A lone phenylalanine is the only aromatic residue at this site on the Maribacter copper chaperone CopZ, a surface made of a helix, neighboring strands and loops. The binder is a nanobody, and each chain is numbered sequentially as shown. Every structure and binding effect described here is computed, not measured.

Target: MKIKALTLLLFIAFISCNSSKKSISSSDKTIVATTNNTAIILIEGMACQEGCANKIQTNLLQIDGIEEATISYEKAKGEVVFNPNKVSSETILKTITNTKVKDYVYTIKNVEIKK

Starting nanobody: EVQLLESGGGLVQAGDSLRLSCAASGRTGNLISMGWFRQAPGKEREFVAAIIWYNDSTYYADSVKGRFTISRDNAKNTVYLQMNSLKPEDTAIYYCAANRALVIDLIRRPEEYNYWGQGTQVTVSS

In silico complex, binder last:
């Protein structure tokens, strides 16, 4: 791959680049949260932060279009910031209730979607 | 941003069946539930049935259990109300409703619904 050392330099600029979208003032930095929504979700059935809440959080963060997910056992609540053009509230809620930890059952008690 | 379009109402005789449809359009990806309410002359709007979008759980008013069935078409953002064994007491304007915020235990309350159709008349003659 030495041939690619040179190509790799160019390519490093490209591979490390996700640059394809970095570009300075290139629009990618421009706009932001104006397209995202926030789901506020009350969740029943979690037994602790580490086993239940964190597993739900991890599963949500694997989904394309979810920018942030914070699941709190103490507050019995999830806050999920997402791009509604990429992911629906249906997918978010299914992911919560389908998360497998032992035999725990997670139930949605309240949902609100805010812009 | 969400529009609801009802169809299927009409005049029928006691014992007949009707199927109402409600198609949701616009930004429907954030809908939490859809349902049906009805309002008879001189009465307040009352809950009939609802379905929760993400898990298909269904809810019914006691007066229609066993006779009415709510369902959805997964591909079309449409809910249906199959109304069997219709009675004159079922005569009302039937409204489709939907929401993007819901306290699940309050799913039967009209205040939980943000979007409403214009209603379709169902008349059941004796």
């Amino acid at each position: 791959m030495k041939i690619k050392a040179l190509t790799l330099l160019l390519f490093i600029a490209f591979i490390s680049c996700n640059s394809s979208k970095k570009s300075i003032s290139s629009s990618d930095k421009t706009i932001v949260a104006t397209t995202n929504n926030t789901a506020i979700i009350l969740i029943e059935g979690m037994a602790c932060q580490e086993g239940c809440a964190n597993k739900i959080q991890t599963n949500l963060l694997q989904i394309d279009g979810i920018e942030e997910a914070t699941i709190s056992y103490e507050k019995a609540k999830g806050e999920v910031v997402f791009n509604p053009n990429k992911v629906s509230s249906e997918t978010i809620l299914k992911t919560i209730t389908n998360t497998k930890v032992k035999d725990y059952v997670y139930t949605i008690k309240n949902v609100e979607i805010k812009k | 941003e969400v529009q609801l379009l009802e169809s299927g109402g009409g005049l029928v005789q006691a014992g007949d069946s009707l199927r109402l449809s409600c198609a949701a359009s616009g930004r429907t990806g954030n809908l939490i539930s859809m349902g049906w309410f009805r309002q008879a002359p001189g009465k307040e709007r009352e809950f009939v049935a609802a379905i929760i979008w993400y898990n298909d759980s269904t809810y019914y008013a006691d007066s229609v259990k066993g006779r009415f069935t709510i369902s959805r078409d997964n591909a079309k953002n449409t809910v249906y109300l199959q109304m069997n064994s219709l009675k004159p007491e079922d005569t009302a304007i039937y409204y489709c409703a939907a929401n993007r915020a819901l306290v699940i235990d309050l799913i039967r309350r009209p205040e939980e619904y943000n979007y409403w159709g214009q209603g379709t008349q169902v008349t059941v003659s004796s």

In the starting model, the nanobody's CDR1 hydrogen-bonds to target Ser89 and touches that phenylalanine, Phe82. CDR2 lays Tyr54 against the helix, while CDR3 makes backbone hydrogen bonds to target Lys109, Val111 and Ile113. Binder Arg72 and Asp105 form salt bridges with target Glu90 and Lys109, respectively.

## Step 1: W53L

Binder Trp53, in CDR2, only grazes target Glu90. With leucine there, the design ranks better, and W53L is carried forward. Leu53 makes the same marginal contact, so the contacts don't explain the gain, though the large indole is evidently dispensable.

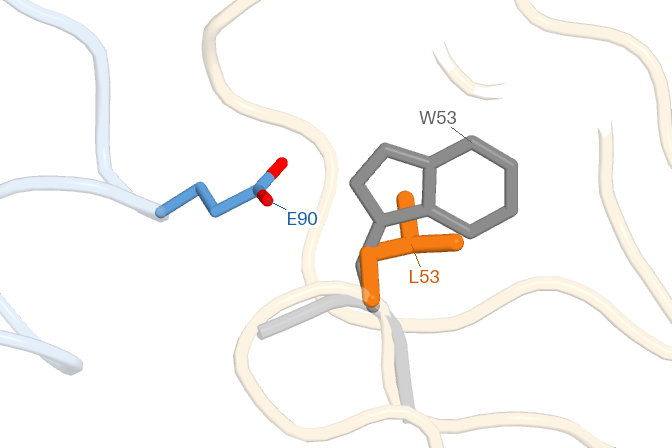
W53L beside target Glu90, with the old side chain in gray, the new one in orange and the target in blue. Each close-up shows one of several predicted models, with close polar atoms joined by dashes; the description keeps to bonds found in a majority of the models.

## Step 2: N30S

In the best design so far, CDR1 Asn30 hydrogen-bonds to target Asn37 and rests against Ile113. Serine scores about level and is not kept. It holds the Ile113 contact without the hydrogen bond, which suggests that this bond contributes little.

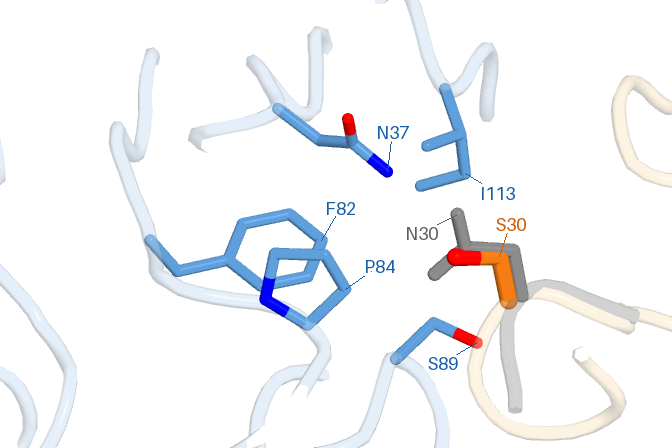
N30S with target Asn37, Phe82, Pro84, Ser89 and Ile113.

## Step 3: G29S/N30S

The same mutation at Asn30 now comes with one at its neighbor Gly29, which hydrogen-bonds to target Ser89 through its backbone. The pair scores above the best design so far, and both mutations are kept.

Ser29 preserves the bonds to target Ser89, adds one to the backbone of Pro84 and sits against Ser88. Ser30 reaches both Asn37 and Ile113 this time, while binder Tyr54 loses touch with target Lys94. Since N30S alone is neutral, G29S probably drives the gain, by placing a small polar side chain against a target loop where glycine offers none.

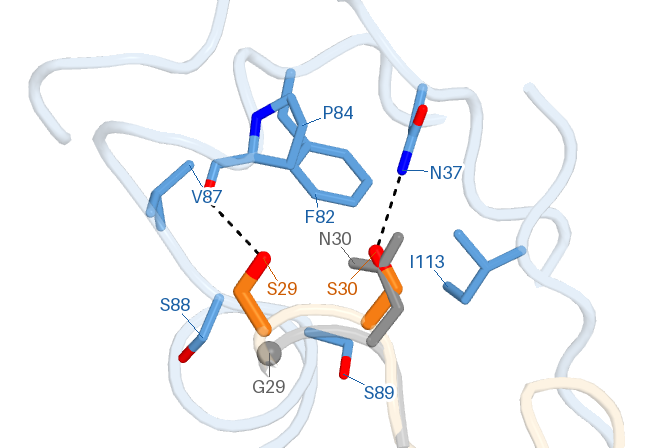
G29S/N30S among target residues including Asn37, Pro84, Ser88, Ser89 and Ile113.

## Step 4: I32L/I104L

CDR1 Ile32 lies against target Val111 and Ile113, and CDR3 Ile104 both touches Lys109 and pairs with its backbone. Changing both to leucine ranks far worse, so the isoleucines stay.

Leu104 retains its contacts, but Leu32 loses Ile113. Binder Ser29 also loses its contacts with Pro84 and Ser88 and one bond to Ser89, although binder Tyr54 gains Lys94 and Leu102 settles against Val111. Altered branching at position 32 may displace CDR1, but neither mutation is tested alone.

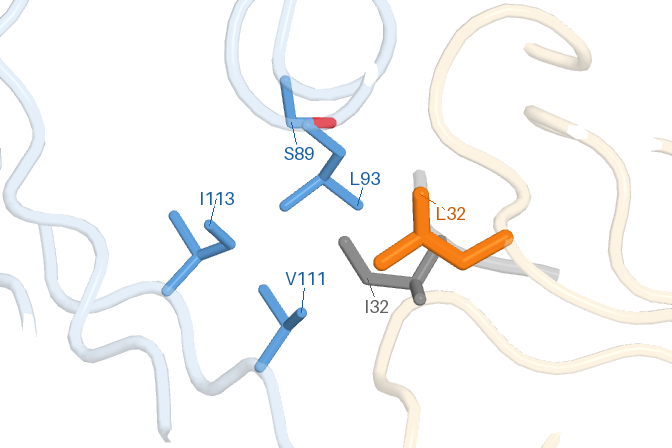
I32L with target Ser89, Leu93, Val111 and Ile113.

## Step 5: S30T

Binder Ser30 has a hydrogen bond to target Asn37 and a contact with Ile113. Threonine ranks better and becomes part of the best design so far. Thr30 gives up the hydrogen bond and fits against both Phe82 and Ile113. Its extra methyl group likely suits this hydrophobic pair, and that packing seems to be worth more than the polar contact.

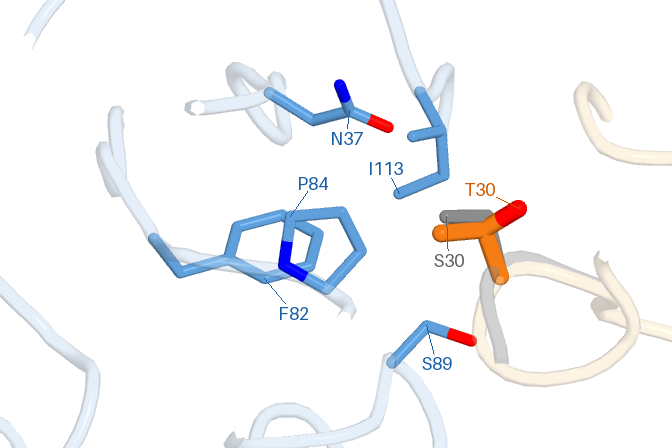
S30T near target Asn37, Phe82, Pro84, Ser89 and Ile113.

## Step 6: I32V

This mutation trims one carbon from binder Ile32, which spans target Val111 and Ile113. The variant scores below the best design so far and is dropped.

Val32 reaches only Val111. In CDR3, Arg100 gains packing against target Ile113, but Ala101 leaves Glu112 and Ile104 loses its backbone bond to Lys109. Both valine and leucine at position 32 miss Ile113, so isoleucine's length and branching probably matter together.

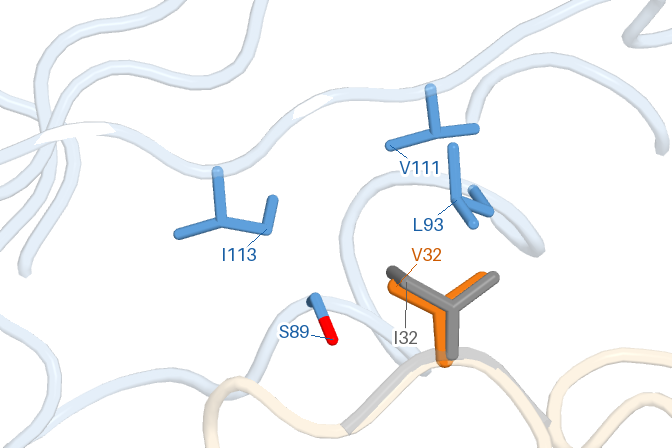
I32V alongside target Ser89, Leu93, Val111 and Ile113.

## Step 7: A101V

Ala101, in CDR3, sits against target Glu112, between two binder residues that pair with the target strand. Valine ranks worse, and alanine stays. Val101 loses Glu112 and merely brushes Val111, while binder Arg100 picks up packing with Ile113. A branched side chain may be awkward to fit so close to the paired backbones.

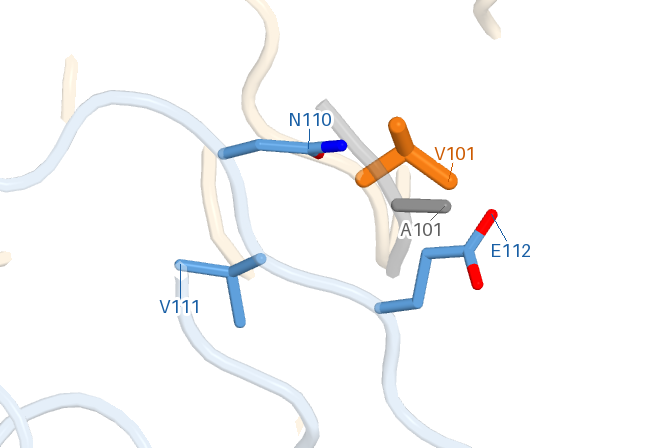
A101V with target Asn110, Val111 and Glu112.

## Step 8: L53I/Y54G

In CDR2, Leu53 hardly meets target Glu90, whereas Tyr54 covers Glu90, Leu93, Thr97 and Ile108. The double mutant scores far below the best design so far and is discarded.

Ile53 now presses on Glu90, but Gly54 only skims Glu90, Leu93 and Lys94, and binder Ala101 loses target Glu112. Removing the ring that covers the helix's hydrophobic residues is the likeliest cause, though this step cannot separate the two mutations.

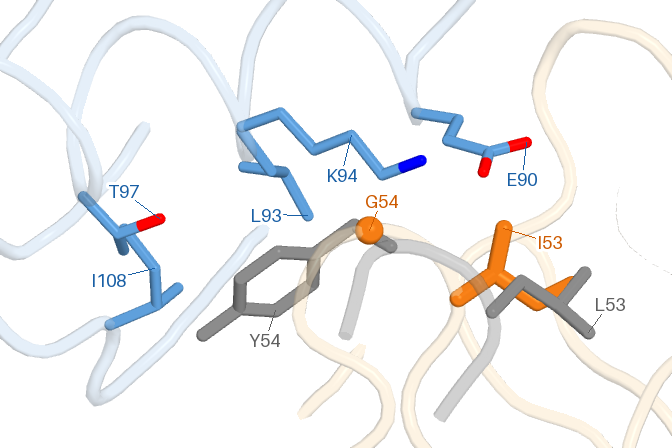
L53I/Y54G facing target Glu90, Leu93, Lys94, Thr97 and Ile108.

## Step 9: V103I

CDR3 Val103 makes only glancing contact with target Lys109 and Asn110. The ranking is essentially unchanged with isoleucine, so valine remains. Ile103 touches the same residues just as lightly, and its added carbon apparently finds nothing to fill.

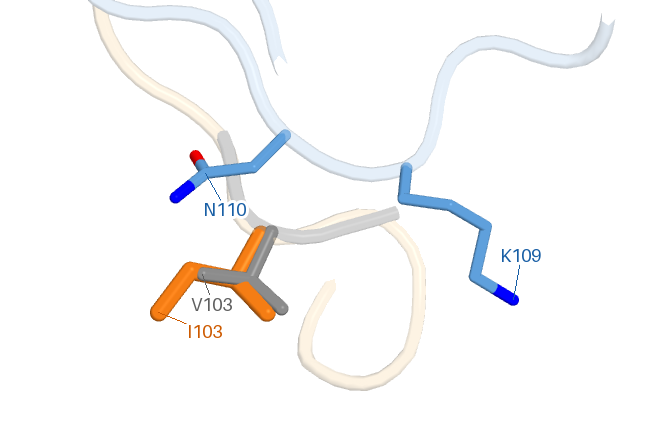
V103I next to target Lys109 and Asn110.

## Step 10: Y54F

Here binder Tyr54, lying across target Glu90, Leu93, Thr97 and Ile108, loses its hydroxyl. The result scores on a par with the best design so far, which keeps tyrosine. Phe54 trades Thr97 for Lys94 and holds the other contacts. The ring therefore seems to do the useful work, with the hydroxyl optional.

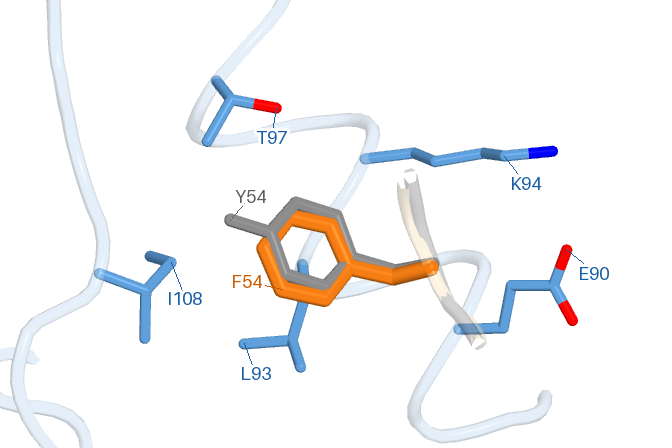
Y54F with target Glu90, Leu93, Lys94, Thr97 and Ile108.

## Step 11: L102M

CDR3 Leu102 pairs with target Val111, backbone to backbone. Methionine ranks about the same and is not adopted. Met102 keeps the hydrogen bond and adds packing against Val111. The main contribution here may come from the backbone, which either residue supplies.

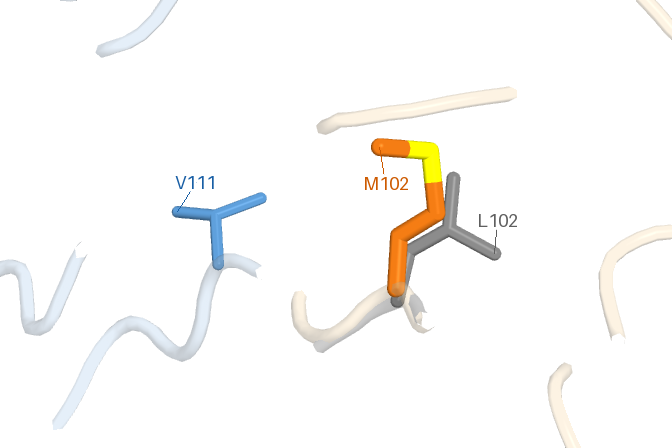
L102M beside target Val111.

## Step 12: S29A/I104E

Binder Ser29 hydrogen-bonds to target Pro84 and Ser89 and touches Ser88, while binder Ile104 holds Lys109 through packing and a backbone bond. Together the mutations rank worse, and neither is kept.

Ala29 still touches Pro84 and Ser88 and bonds to Ser89, but the Pro84 hydrogen bond is gone. Glu104 finds no lasting partner, despite carrying the opposite charge to Lys109. Binder Ala101 also loses Glu112 as Arg100 gains packing with Ile113. Either mutation could account for the drop, since each removes a hydrogen bond.

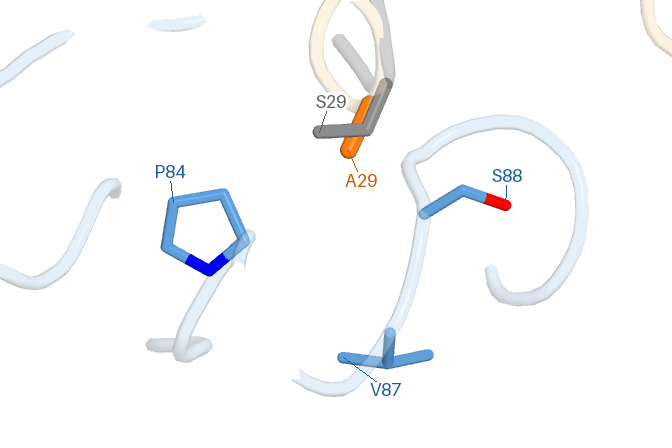
S29A with target Pro84, Val87 and Ser88.

## Step 13: T30Q

Binder Thr30 nestles against target Phe82 and Ile113. Glutamine scores below it, so threonine stays. Gln30 keeps Ile113 but touches Pro84 in place of Phe82. A long, flexible side chain with a polar tip probably matches this hydrophobic spot less well than compact threonine does.

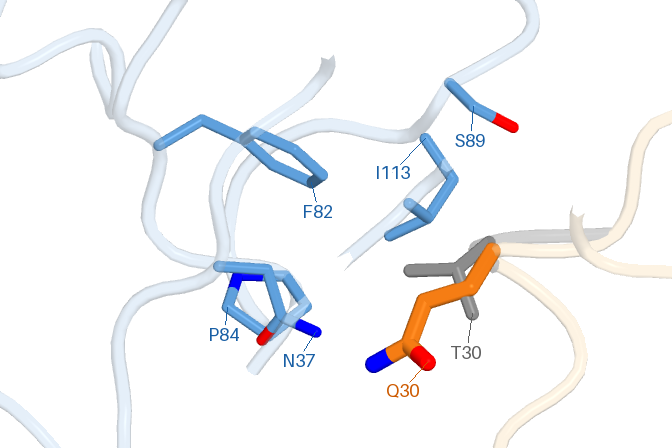
T30Q among target Asn37, Phe82, Pro84, Ser89 and Ile113.

## Step 14: L31V/A101F

CDR1 Leu31 hydrogen-bonds to target Ser89 through its backbone, and CDR3 Ala101 contacts Glu112. This combination ranks far worse and is set aside.

Both contacts survive, and binder Tyr54 even gains target Lys94, so the contacts offer no clear explanation. Trouble accommodating bulk at position 101 would agree with A101V, but valine at 31 could also strain CDR1.

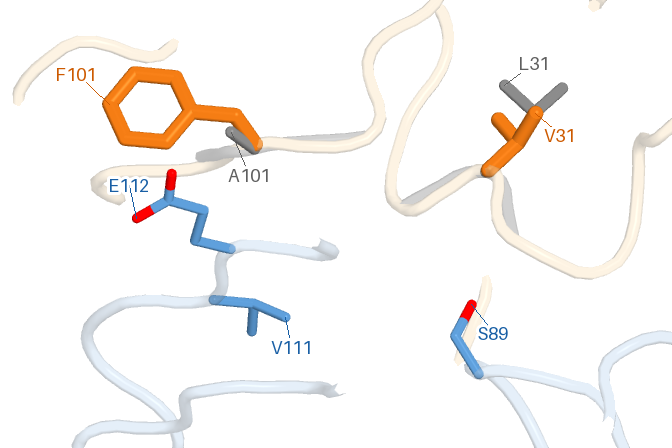
L31V/A101F with target Ser89, Val111 and Glu112.

## Step 15: Y54M

A flexible hydrophobic chain replaces the ring of binder Tyr54, which rests on target Glu90, Leu93, Thr97 and Ile108. The design scores below the best design so far, and tyrosine is retained. Met54 keeps all of those contacts except Thr97. Phenylalanine loses Thr97 too without penalty, so the more likely problem is the absence of a broad, rigid aromatic face.

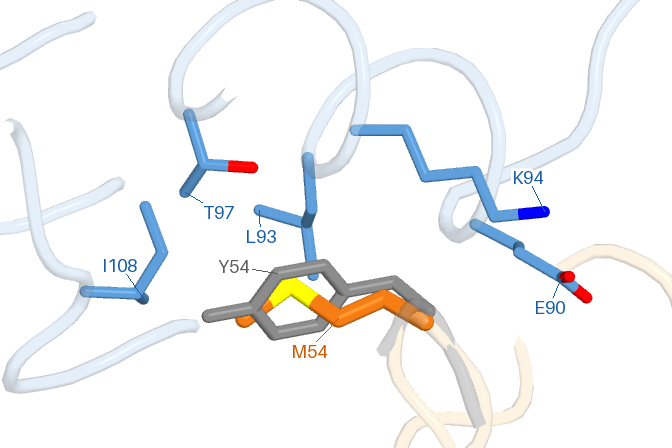
Y54M against target Glu90, Leu93, Lys94, Thr97 and Ile108.

## Step 16: V103P

Binder Val103, only lightly touching target Lys109 and Asn110, lies between the strand-pairing residues Leu102 and Ile104. Proline ranks far worse and is not carried forward.

Pro103 just grazes Asn110. Binder Ile104 loses both its backbone bond and its packing with Lys109, and Tyr54 loses target Thr97. Proline restricts backbone geometry and has no amide hydrogen, so it probably distorts the stretch of CDR3 that follows the target strand.

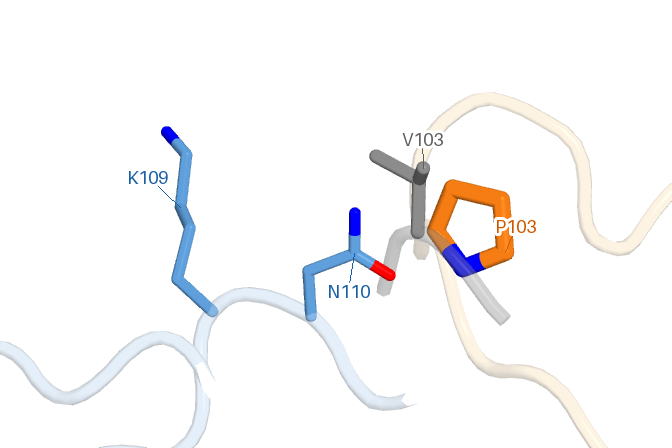
V103P near target Lys109 and Asn110.

## The final design and what the site favors

The overall best is the design from step 5, which carries G29S/N30T/W53L relative to the start. It ranks far better than the starting nanobody, and its interface is predicted with confidence.

Final nanobody: EVQLLESGGGLVQAGDSLRLSCAASGRTSTLISMGWFRQAPGKEREFVAAIILYNDSTYYADSVKGRFTISRDNAKNTVYLQMNSLKPEDTAIYYCAANRALVIDLIRRPEEYNYWGQGTQVTVSS

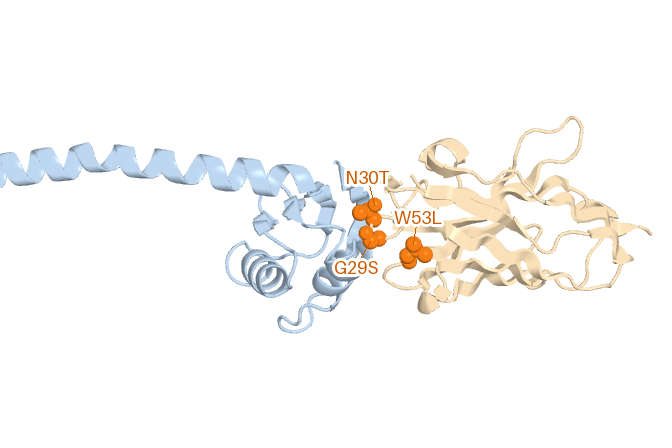
The whole final complex, with the target in pale blue, the binder in pale orange and side chains that differ from the start as orange spheres.

In CDR1, the predictions favor closely fitted side chains around the backbone bonds from positions 29 and 31 to target Ser89. That means serine at 29 to bond with Pro84, threonine at 30 to meet Phe82 and Ile113, and isoleucine at 32 to span Val111 and Ile113.

Against the helix, they favor an aromatic ring at binder position 54, either tyrosine or phenylalanine, and leucine over tryptophan at 53. Framework Arg72 keeps its modelled salt bridge to target Glu90, although no step tests it.

In CDR3, they favor intact backbone pairing from positions 100, 102 and 104 to target Ile113, Val111 and Lys109, with a small alanine at 101. Similar hydrophobic residues are tolerated at 102 and 103. Isoleucine is the cautious choice at 104, where replacements appear only in double mutants.

The predictions argue against glutamine at 30, a shorter side chain at 32, losing the ring at 54, added bulk at 101 and proline at 103.